How does a protein recognize a helical surface where oily and charged groups lie side by side? The target, a DUF433 domain-containing protein from a Chloroflexota bacterium, poses this problem: covering its nonpolar side chains also means accommodating the acids and bases around them.

Target sequence: MVATAVHEHRYVHEVPGVNGGYPVVRGTRTPVRSIVEIFRQLDDFDRTAAYFSHLSPEQVRDALEYYIVHPERVDEDQRLNQAAWRRLTGR

Starting binder, a nanobody (VHH): QVQLVESGGGLVQAGGSLRLSCAASGFTGPILMMAWYRQAPGKEREWVAAILSKDSIIKYADSVKGRFTISRDNAKNTVYLQMNSLKPEDTAVYYCYVKSDDTYWGQGTQVTVSA

Modelled complex:
């Protein structure tokens, strides 16, 4: 058996038309950027996993591990999302 | 001002060990991730190991699992990479990486593993 990047990203993928094509948890529309942002605020895996009650702890862990390997991709999603938020609120 | 000070590189025989250190200072907010990347001549920079936040999640590249150990001294904001059973293919410049409000890279430390 060959270990591959797909195995390390079991619960994360990119789908055209979902979250602008940026990473989400498979079978959901939950962005990896959202999981990382909550983890940054809580600094606690168990509390982060509990916050995303529609996800399993394994899904949340895999999203955080995806971020470790692909931080630039997730950071770009966060930057774009923040810019869009500012335009929508006008402030 | 943010500083990353790397140390511990050098020349070692295959099968040997080295310990890299990266001391981070001058950060005003929390550090989200501390990591090591490496770049061999003619190759792209690749991720090696990371600690997300204080030590909640640790991950290694497949090529170094079981041989390298990443650790962090939170009091000193210092990340370490203990490299055991070194192989010639581990030869590279190793870079400290710190993610906080922004991304910061060290200048790199050379690790050379002779056959």
């Amino acid at each position: 058996m060959v270990a591959t990047a797909v195995h390390e990203h079991r619960y994360v993928h990119e789908v055209p038309g979902v979250n602008g094509g940026y990473p989400v948890v498979r079978g959901t529309r939950t962005p990896v950027r959202s999981i990382v942002e909550i983890f940054r605020q809580l600094d606690d895996f168990d509390r982060t996993a509990a916050y995303f009650s529609h996800l399993s702890p394994e899904q949340v862990r895999d999203a955080l591990e995806y971020y470790i390997v692909h931080p630039e991709r997730v950071d770009e999603d966060q930057r774009l999302n923040q810019a869009a938020w500012r335009r929508l609120t006008g402030r | 001002q943010v500083q990353l000070v790397e140390s511990g590189g050098g020349l070692v025989q295959a099968g040997g060990s080295l310990r890299l250190s990266c001391a981070a200072s001058g950060f005003t907010g929390p550090i989200l991730m501390m990591a090591w990347y490496r770049q061999a001549p003619g190759k792209e920079r690749e991720w090696v190991a990371a600690i997300l936040s204080k030590d909640s999640i640790i991950k290694y590249a497949d090529s170094v699992k079981g041989r390298f150990t990443i650790s962090r001294d939170n009091a000193k904001n210092t990340v370490y990479l203990q490299m055991n059973s070194l192989k010639p293919e581990d030869t590279a410049v190793y870079y400290c990486y710190v993610k906080s409000d922004d991304t910061y890279w060290g200048q790199g430390t050379q690790v050379t593993v002779s056959a």

All structures here are computed models, and the binding outcomes are predictions drawn from them, not measurements. Residues are numbered sequentially along each chain, not by an antibody scheme.

At the outset, binder Leu32, Met33, Trp47, Leu52 and Ile57 cover a patch formed by target Phe39, Leu64, Tyr67, Ile68, Val69 and Pro71. Target Arg40, Asp43, Glu65 and Asp75 supply the neighboring charges.

## Mutant 1: K99E

Introduce K99E and the prediction is a large decline in binding. In CDR3, Lys99 forms a salt bridge with target Asp75 while lying near target Arg40. Glutamate might suit the arginine, but the mutant has no reliable modeled placement. Setting an acid against Asp75 probably costs more than it gains.

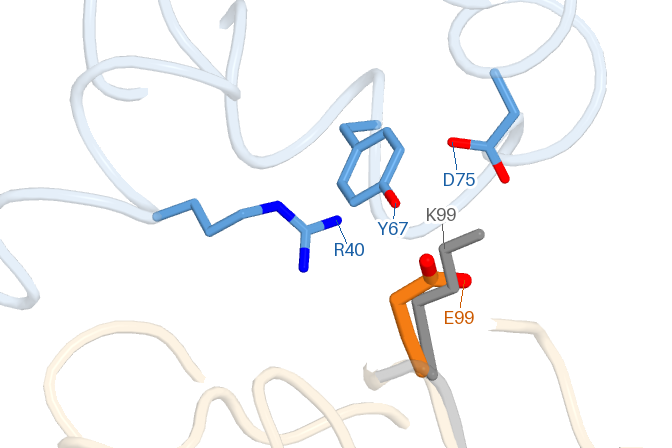
K99E laid onto the earlier pose, with the old side chain gray, the new one orange, and target Arg40, Tyr67 and Asp75 blue. The close-ups each come from a single predicted structure, whose polar contacts are dashed; a bond that most other predictions lack is treated as absent in the text.

## Mutant 2: K99H

With K99H, predicted binding is looser than for the starting design. Histidine hydrogen-bonds to target Tyr67 and Asp75 and rests against Pro71. Being mostly neutral, it apparently cannot make up for the lost salt bridge.

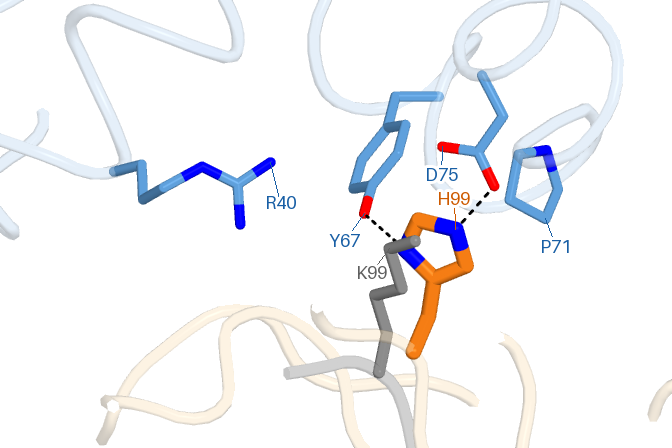
K99H beside target Arg40, Tyr67, Pro71 and Asp75.

## Mutant 3: S53D/I57F/Y97F

S53D/I57F/Y97F in the binder is expected to lower affinity sharply. In CDR2, Ser53 trades its hydrogen bond to target Asp43 for a meeting of like charges, while Phe57 spreads beyond target Leu64 to neighbors including Phe39 and Phe45. CDR3 residue 97 only grazes target Pro71 in either form. Repulsion is a plausible cause, though the binder's backbone hydrogen bond from Ser100 to target Arg40 also disappears.

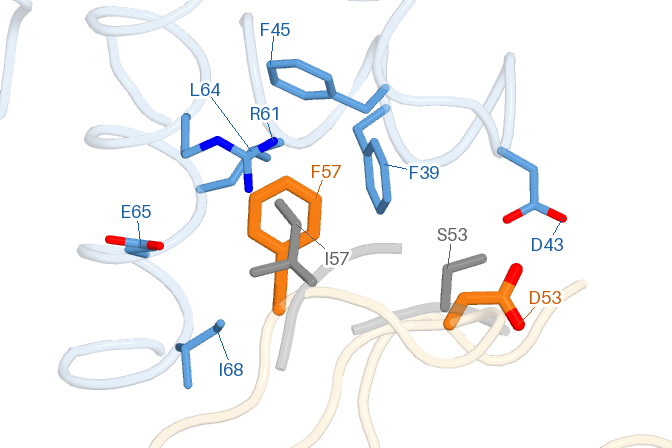
I57F and S53D among target Phe39, Asp43, Phe45 and Leu64.

## Mutant 4: L52V/K59R/S100N

Introduce L52V/K59R/S100N and modeled binding falls steeply. Originally, CDR2 Leu52 nestles among target Phe39, Leu64, Tyr67 and Ile68, and CDR2 Lys59 lies along target Glu65, Ile68 and Val69. The shorter valine may underfill its site, but without a dependable complex the three changes cannot be disentangled.

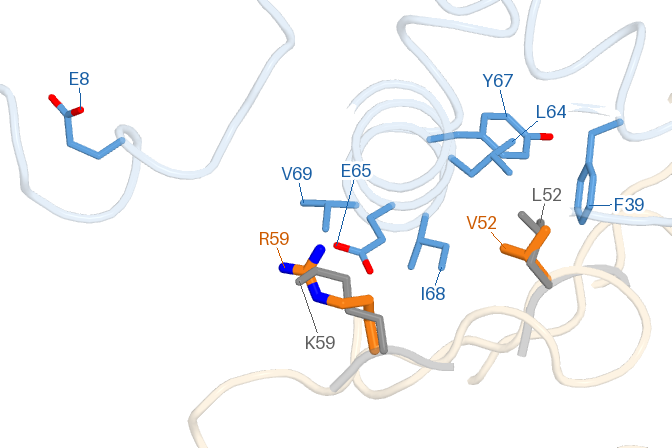
K59R and L52V with target Phe39, Leu64, Glu65, Tyr67 and Ile68.

## Mutant 5: K59F

K59F is predicted to bind far more loosely than the best design so far. The ring still meets target Glu65 and Ile68 but exchanges Val69 for Arg61. Although new hydrogen bonds appear elsewhere, binder Met33, Leu52 and Ser100 lose their contacts with target Pro71, Tyr67 and Arg40, respectively. An uncharged ring here seems to unsettle the wider interface.

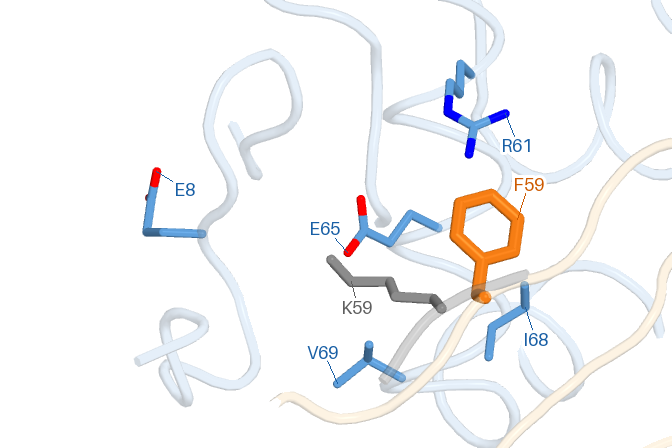
K59F near target Arg61, Glu65, Ile68 and Val69.

## Mutant 6: L52F

L52F is expected to lower affinity for the target. Phenylalanine touches the same target residues as leucine, while neighboring binder Ser53 parts from target Phe39. The extra bulk thus finds no new partner and may crowd the loop.

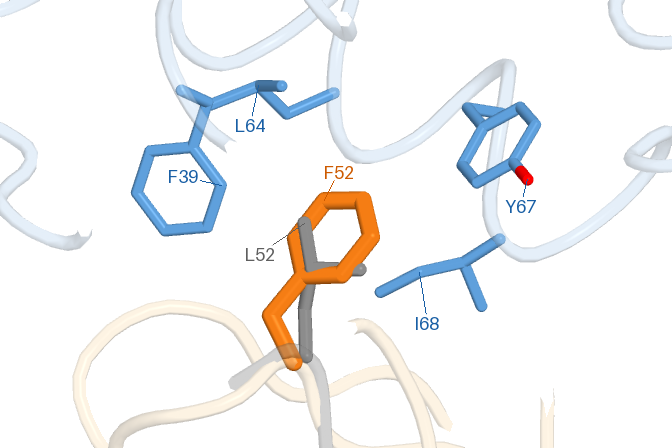
L52F against target Phe39, Leu64, Tyr67 and Ile68.

## Mutant 7: L32Y/L52I/S56A

Introduce L32Y/L52I/S56A and the computed result is much weaker binding. CDR1 Leu32 ordinarily lies against target Phe39, Arg40 and Tyr67, and binder Leu52 and Ser56 also touch Phe39. Reshaping so much around one ring may spoil the fit, although no trustworthy structure emerges to show how.

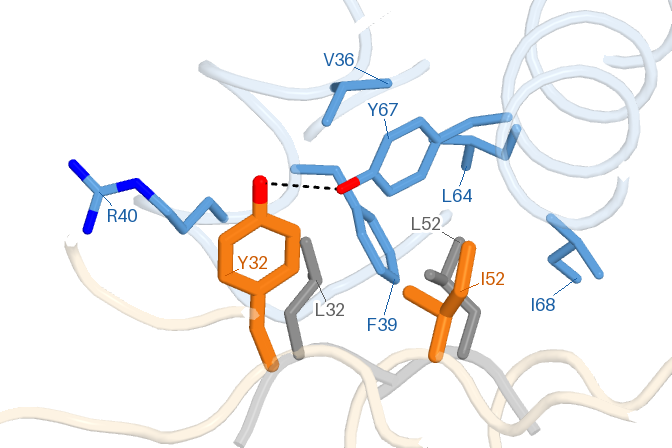
L32Y and L52I with target Phe39, Arg40, Tyr67 and Ile68.

## Mutant 8: M33I/K59R/T103K

With M33I/K59R/T103K, predicted binding is about level with the best design so far. CDR1 Ile33 preserves methionine's contacts with target Tyr67, Ile68 and Pro71. Arg59 adds a salt bridge to target Glu65 and a hydrogen bond to His9. CDR3 residue 103, formerly just brushing target Asp75, now pairs with Glu72. Packing lost at binder Trp47 and Ser53 may offset these gains, and the changes are not kept.

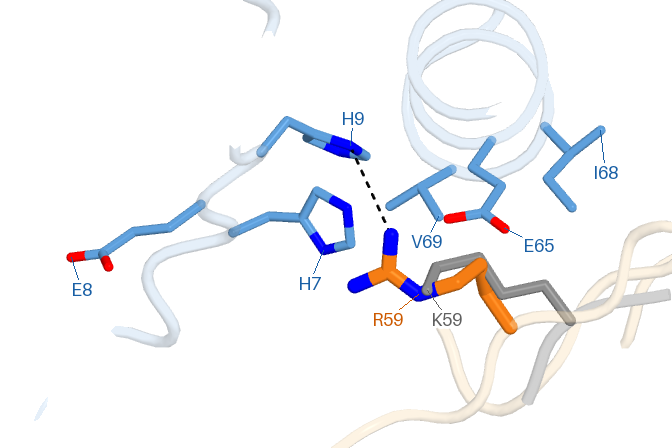
K59R beside target His9, Glu65, Ile68 and Val69.

## Mutant 9: I57P/K59L/Y97S

I57P/K59L/Y97S is expected to reduce affinity greatly, and its bound arrangement is uncertain. Proline could distort the backbone where Ile57 meets target Leu64, while Leu59 removes a positive charge near target Glu65. Tyr97 hardly engages the target, but its replacement may contribute too.

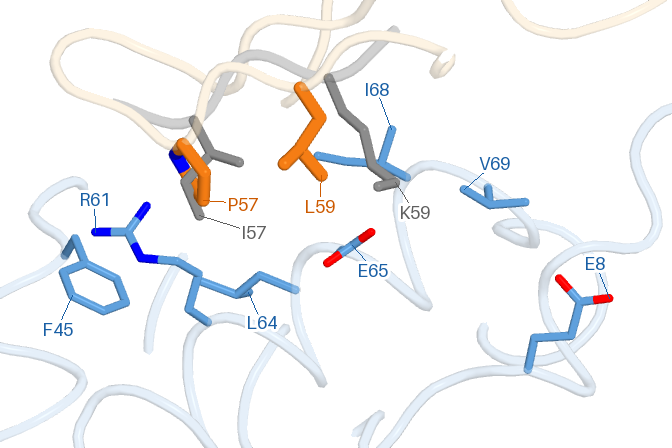
I57P and K59L with target Leu64, Glu65, Ile68 and Val69.

## Mutant 10: I57V/K59Y/T103S

Introduce I57V/K59Y/T103S and predicted binding declines. Val57 no longer reaches target Leu64, although Tyr59 hydrogen-bonds to the target backbone at Arg61, and Ser103 to target Asp75. As with K59F, binder Met33 leaves target Pro71 and Leu52 leaves target Tyr67, suggesting that aromatic residues at position 59 shift the binder unfavorably.

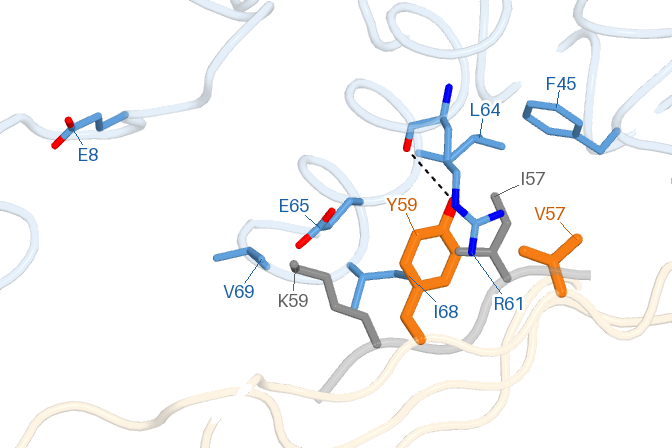
K59Y and I57V near target Phe45, Arg61, Leu64 and Glu65.

## Mutant 11: L32R/L52Q/Y97F

For L32R/L52Q/Y97F, the prediction is far looser binding than the best design so far, with no credible docking. Both leucines facing target Phe39 and Tyr67 become polar. The cost of stripping water from their replacements probably matters more than the peripheral change at position 97.

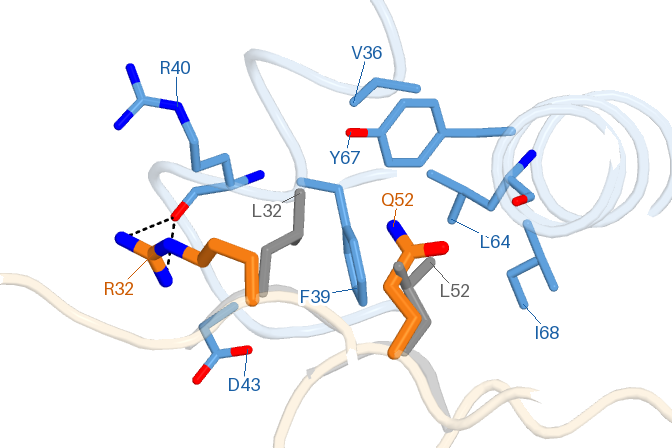
L52Q and L32R with target Phe39, Arg40, Leu64 and Tyr67.

## Mutant 12: S53R

S53R is expected to leave affinity roughly intact. Arginine stays against target Phe39 and replaces serine's hydrogen bond to Asp43 with a salt bridge and a bond to that residue's backbone. However, binder Met33, Trp47 and Leu52 each lose some packing, which may cancel the benefit. The starting design is retained.

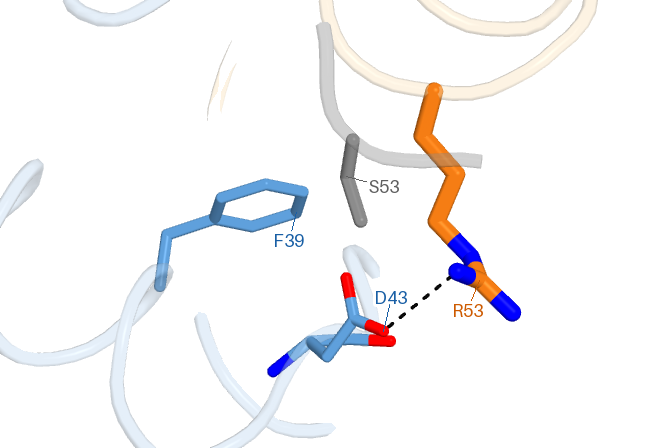
S53R beside target Phe39 and Asp43.

## Mutant 13: I57T

Introduce I57T and computed binding drops steeply, leaving no well-defined complex. Threonine is branched like isoleucine but shorter and polar, so the contact with target Leu64 appears to depend on sufficient hydrocarbon.

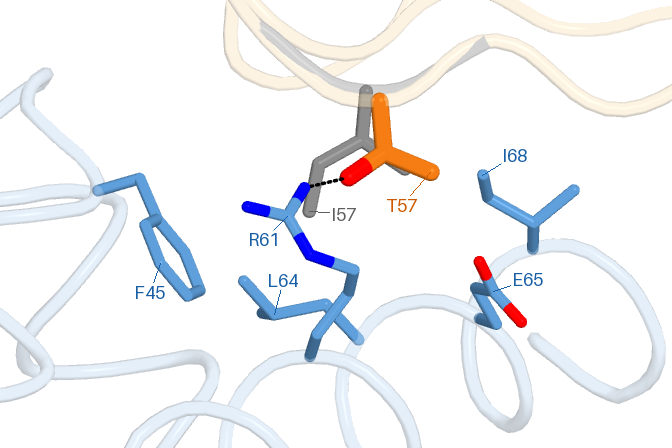
I57T near target Phe45, Arg61, Leu64 and Ile68.

## Mutant 14: L52R

L52R is predicted to bind much more loosely than the best design so far. The mutant cannot be placed with confidence, but the original geometry would bury a charge among target Phe39, Leu64, Tyr67 and Ile68. Together with L52F, this suggests a site selective for both size and nonpolar character.

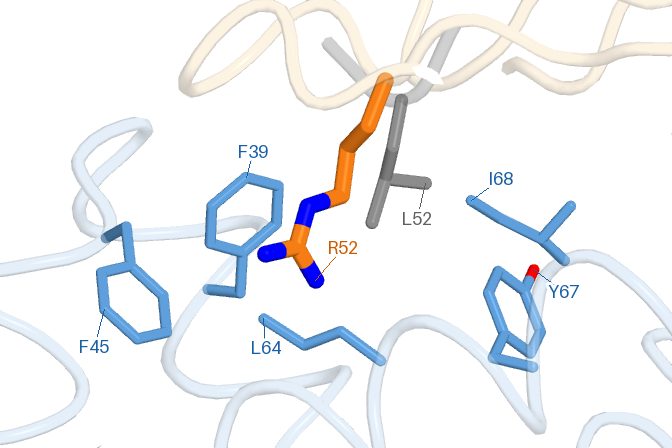
L52R laid onto the earlier pose, with target Phe39, Leu64, Tyr67 and Ile68.

## Mutant 15: P30S/S56G/D101W

P30S/S56G/D101W is expected to raise affinity for the target. In CDR3, Asp101 has no lasting partner, whereas Trp101 lies against target Arg40, where its ring could offer a cation–π interaction. Gly56 gives up serine's contact with target Phe39, and CDR1 residue 30 makes no steady contact in either form. Tryptophan is an appealing explanation, but no mutant isolates it. All three changes are carried forward.

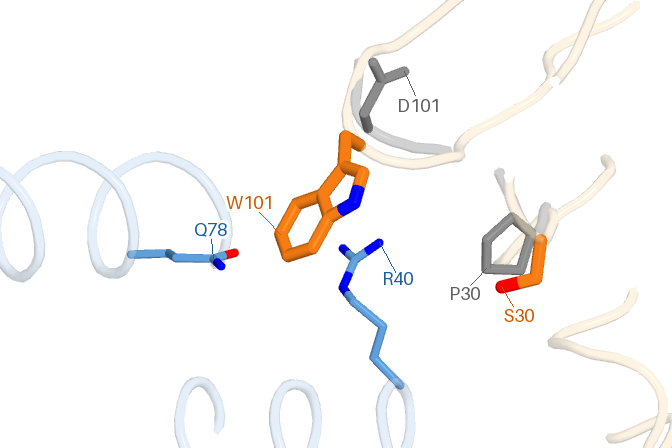
D101W and P30S with target Arg40 and Gln78.

## Mutant 16: K54Y

Introduce K54Y into this new background and predicted binding declines sharply, with no reliable complex. CDR2 Lys54 only skims target Asp43, so direct contacts do not explain so large an effect. A longer-range attraction to that acid may be lost.

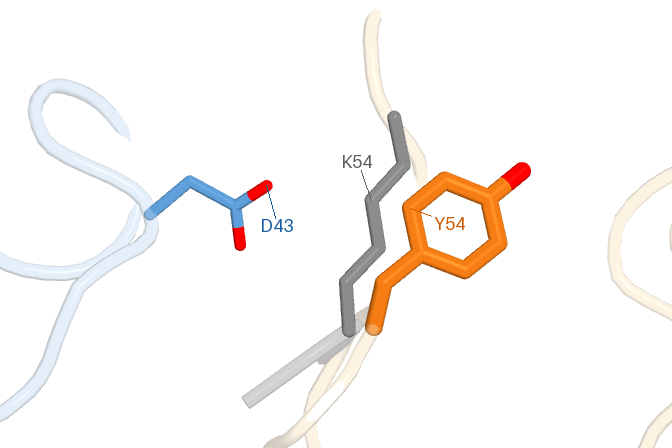
K54Y beside target Asp43.

## Mutant 17: S53G

With S53G, predicted binding is tighter than for the best design so far. Glycine surrenders serine's hydrogen bond to target Asp43 and most of its contact with Phe39, but the backbone of binder Lys54 now hydrogen-bonds to Asp43. Glycine's conformational freedom plausibly lets the loop make this approach. The change is kept.

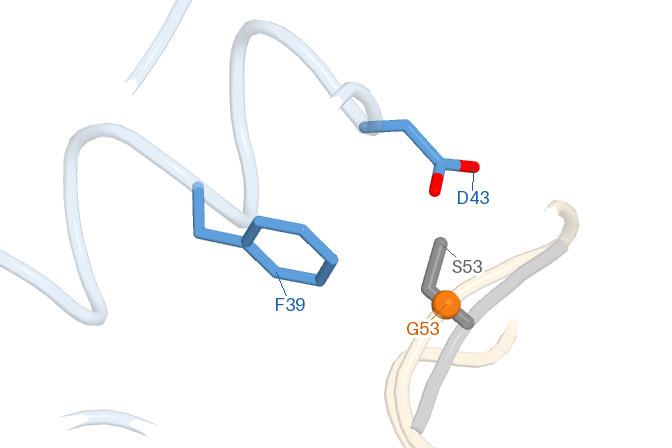
S53G beside target Phe39 and Asp43.

## What the site asks of a binder

The best design overall carries P30S/S53G/S56G/D101W and is predicted to bind far better than the start, through a confidently modeled interface.

Final sequence: QVQLVESGGGLVQAGGSLRLSCAASGFTGSILMMAWYRQAPGKEREWVAAILGKDGIIKYADSVKGRFTISRDNAKNTVYLQMNSLKPEDTAVYYCYVKSWDTYWGQGTQVTVSA

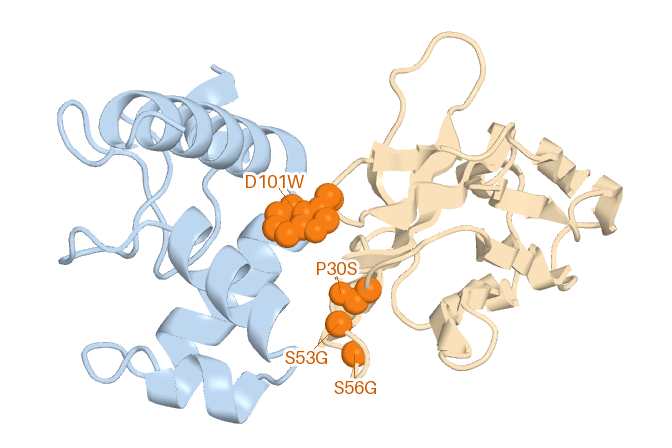
The final complex, with the target pale blue, the binder pale orange, and side chains that differ from the start as orange spheres.

The predictions favor a closely fitted aliphatic center. Binder Leu52 and Ile57 have the clearest support, covering target Phe39, Leu64, Tyr67 and Ile68, while binder Leu32, Met33 and Trp47 extend the nonpolar contact. Around this center they favor lysine at binder position 99 facing target Asp75, and a long cation at 59, lysine or perhaps arginine, beside target Glu65. They also favor binder Gly53 with Lys54 near target Asp43 and, as part of a joint change, Trp101 against target Arg40.

They disfavor charge or aromatic bulk at binder position 52, a small polar residue at 57, aromatic rings at 54 and 59, loss of the positive charge at 99, and possibly an acid at 53. Added salt bridges bring no predicted gain in the mutants that also lose central packing.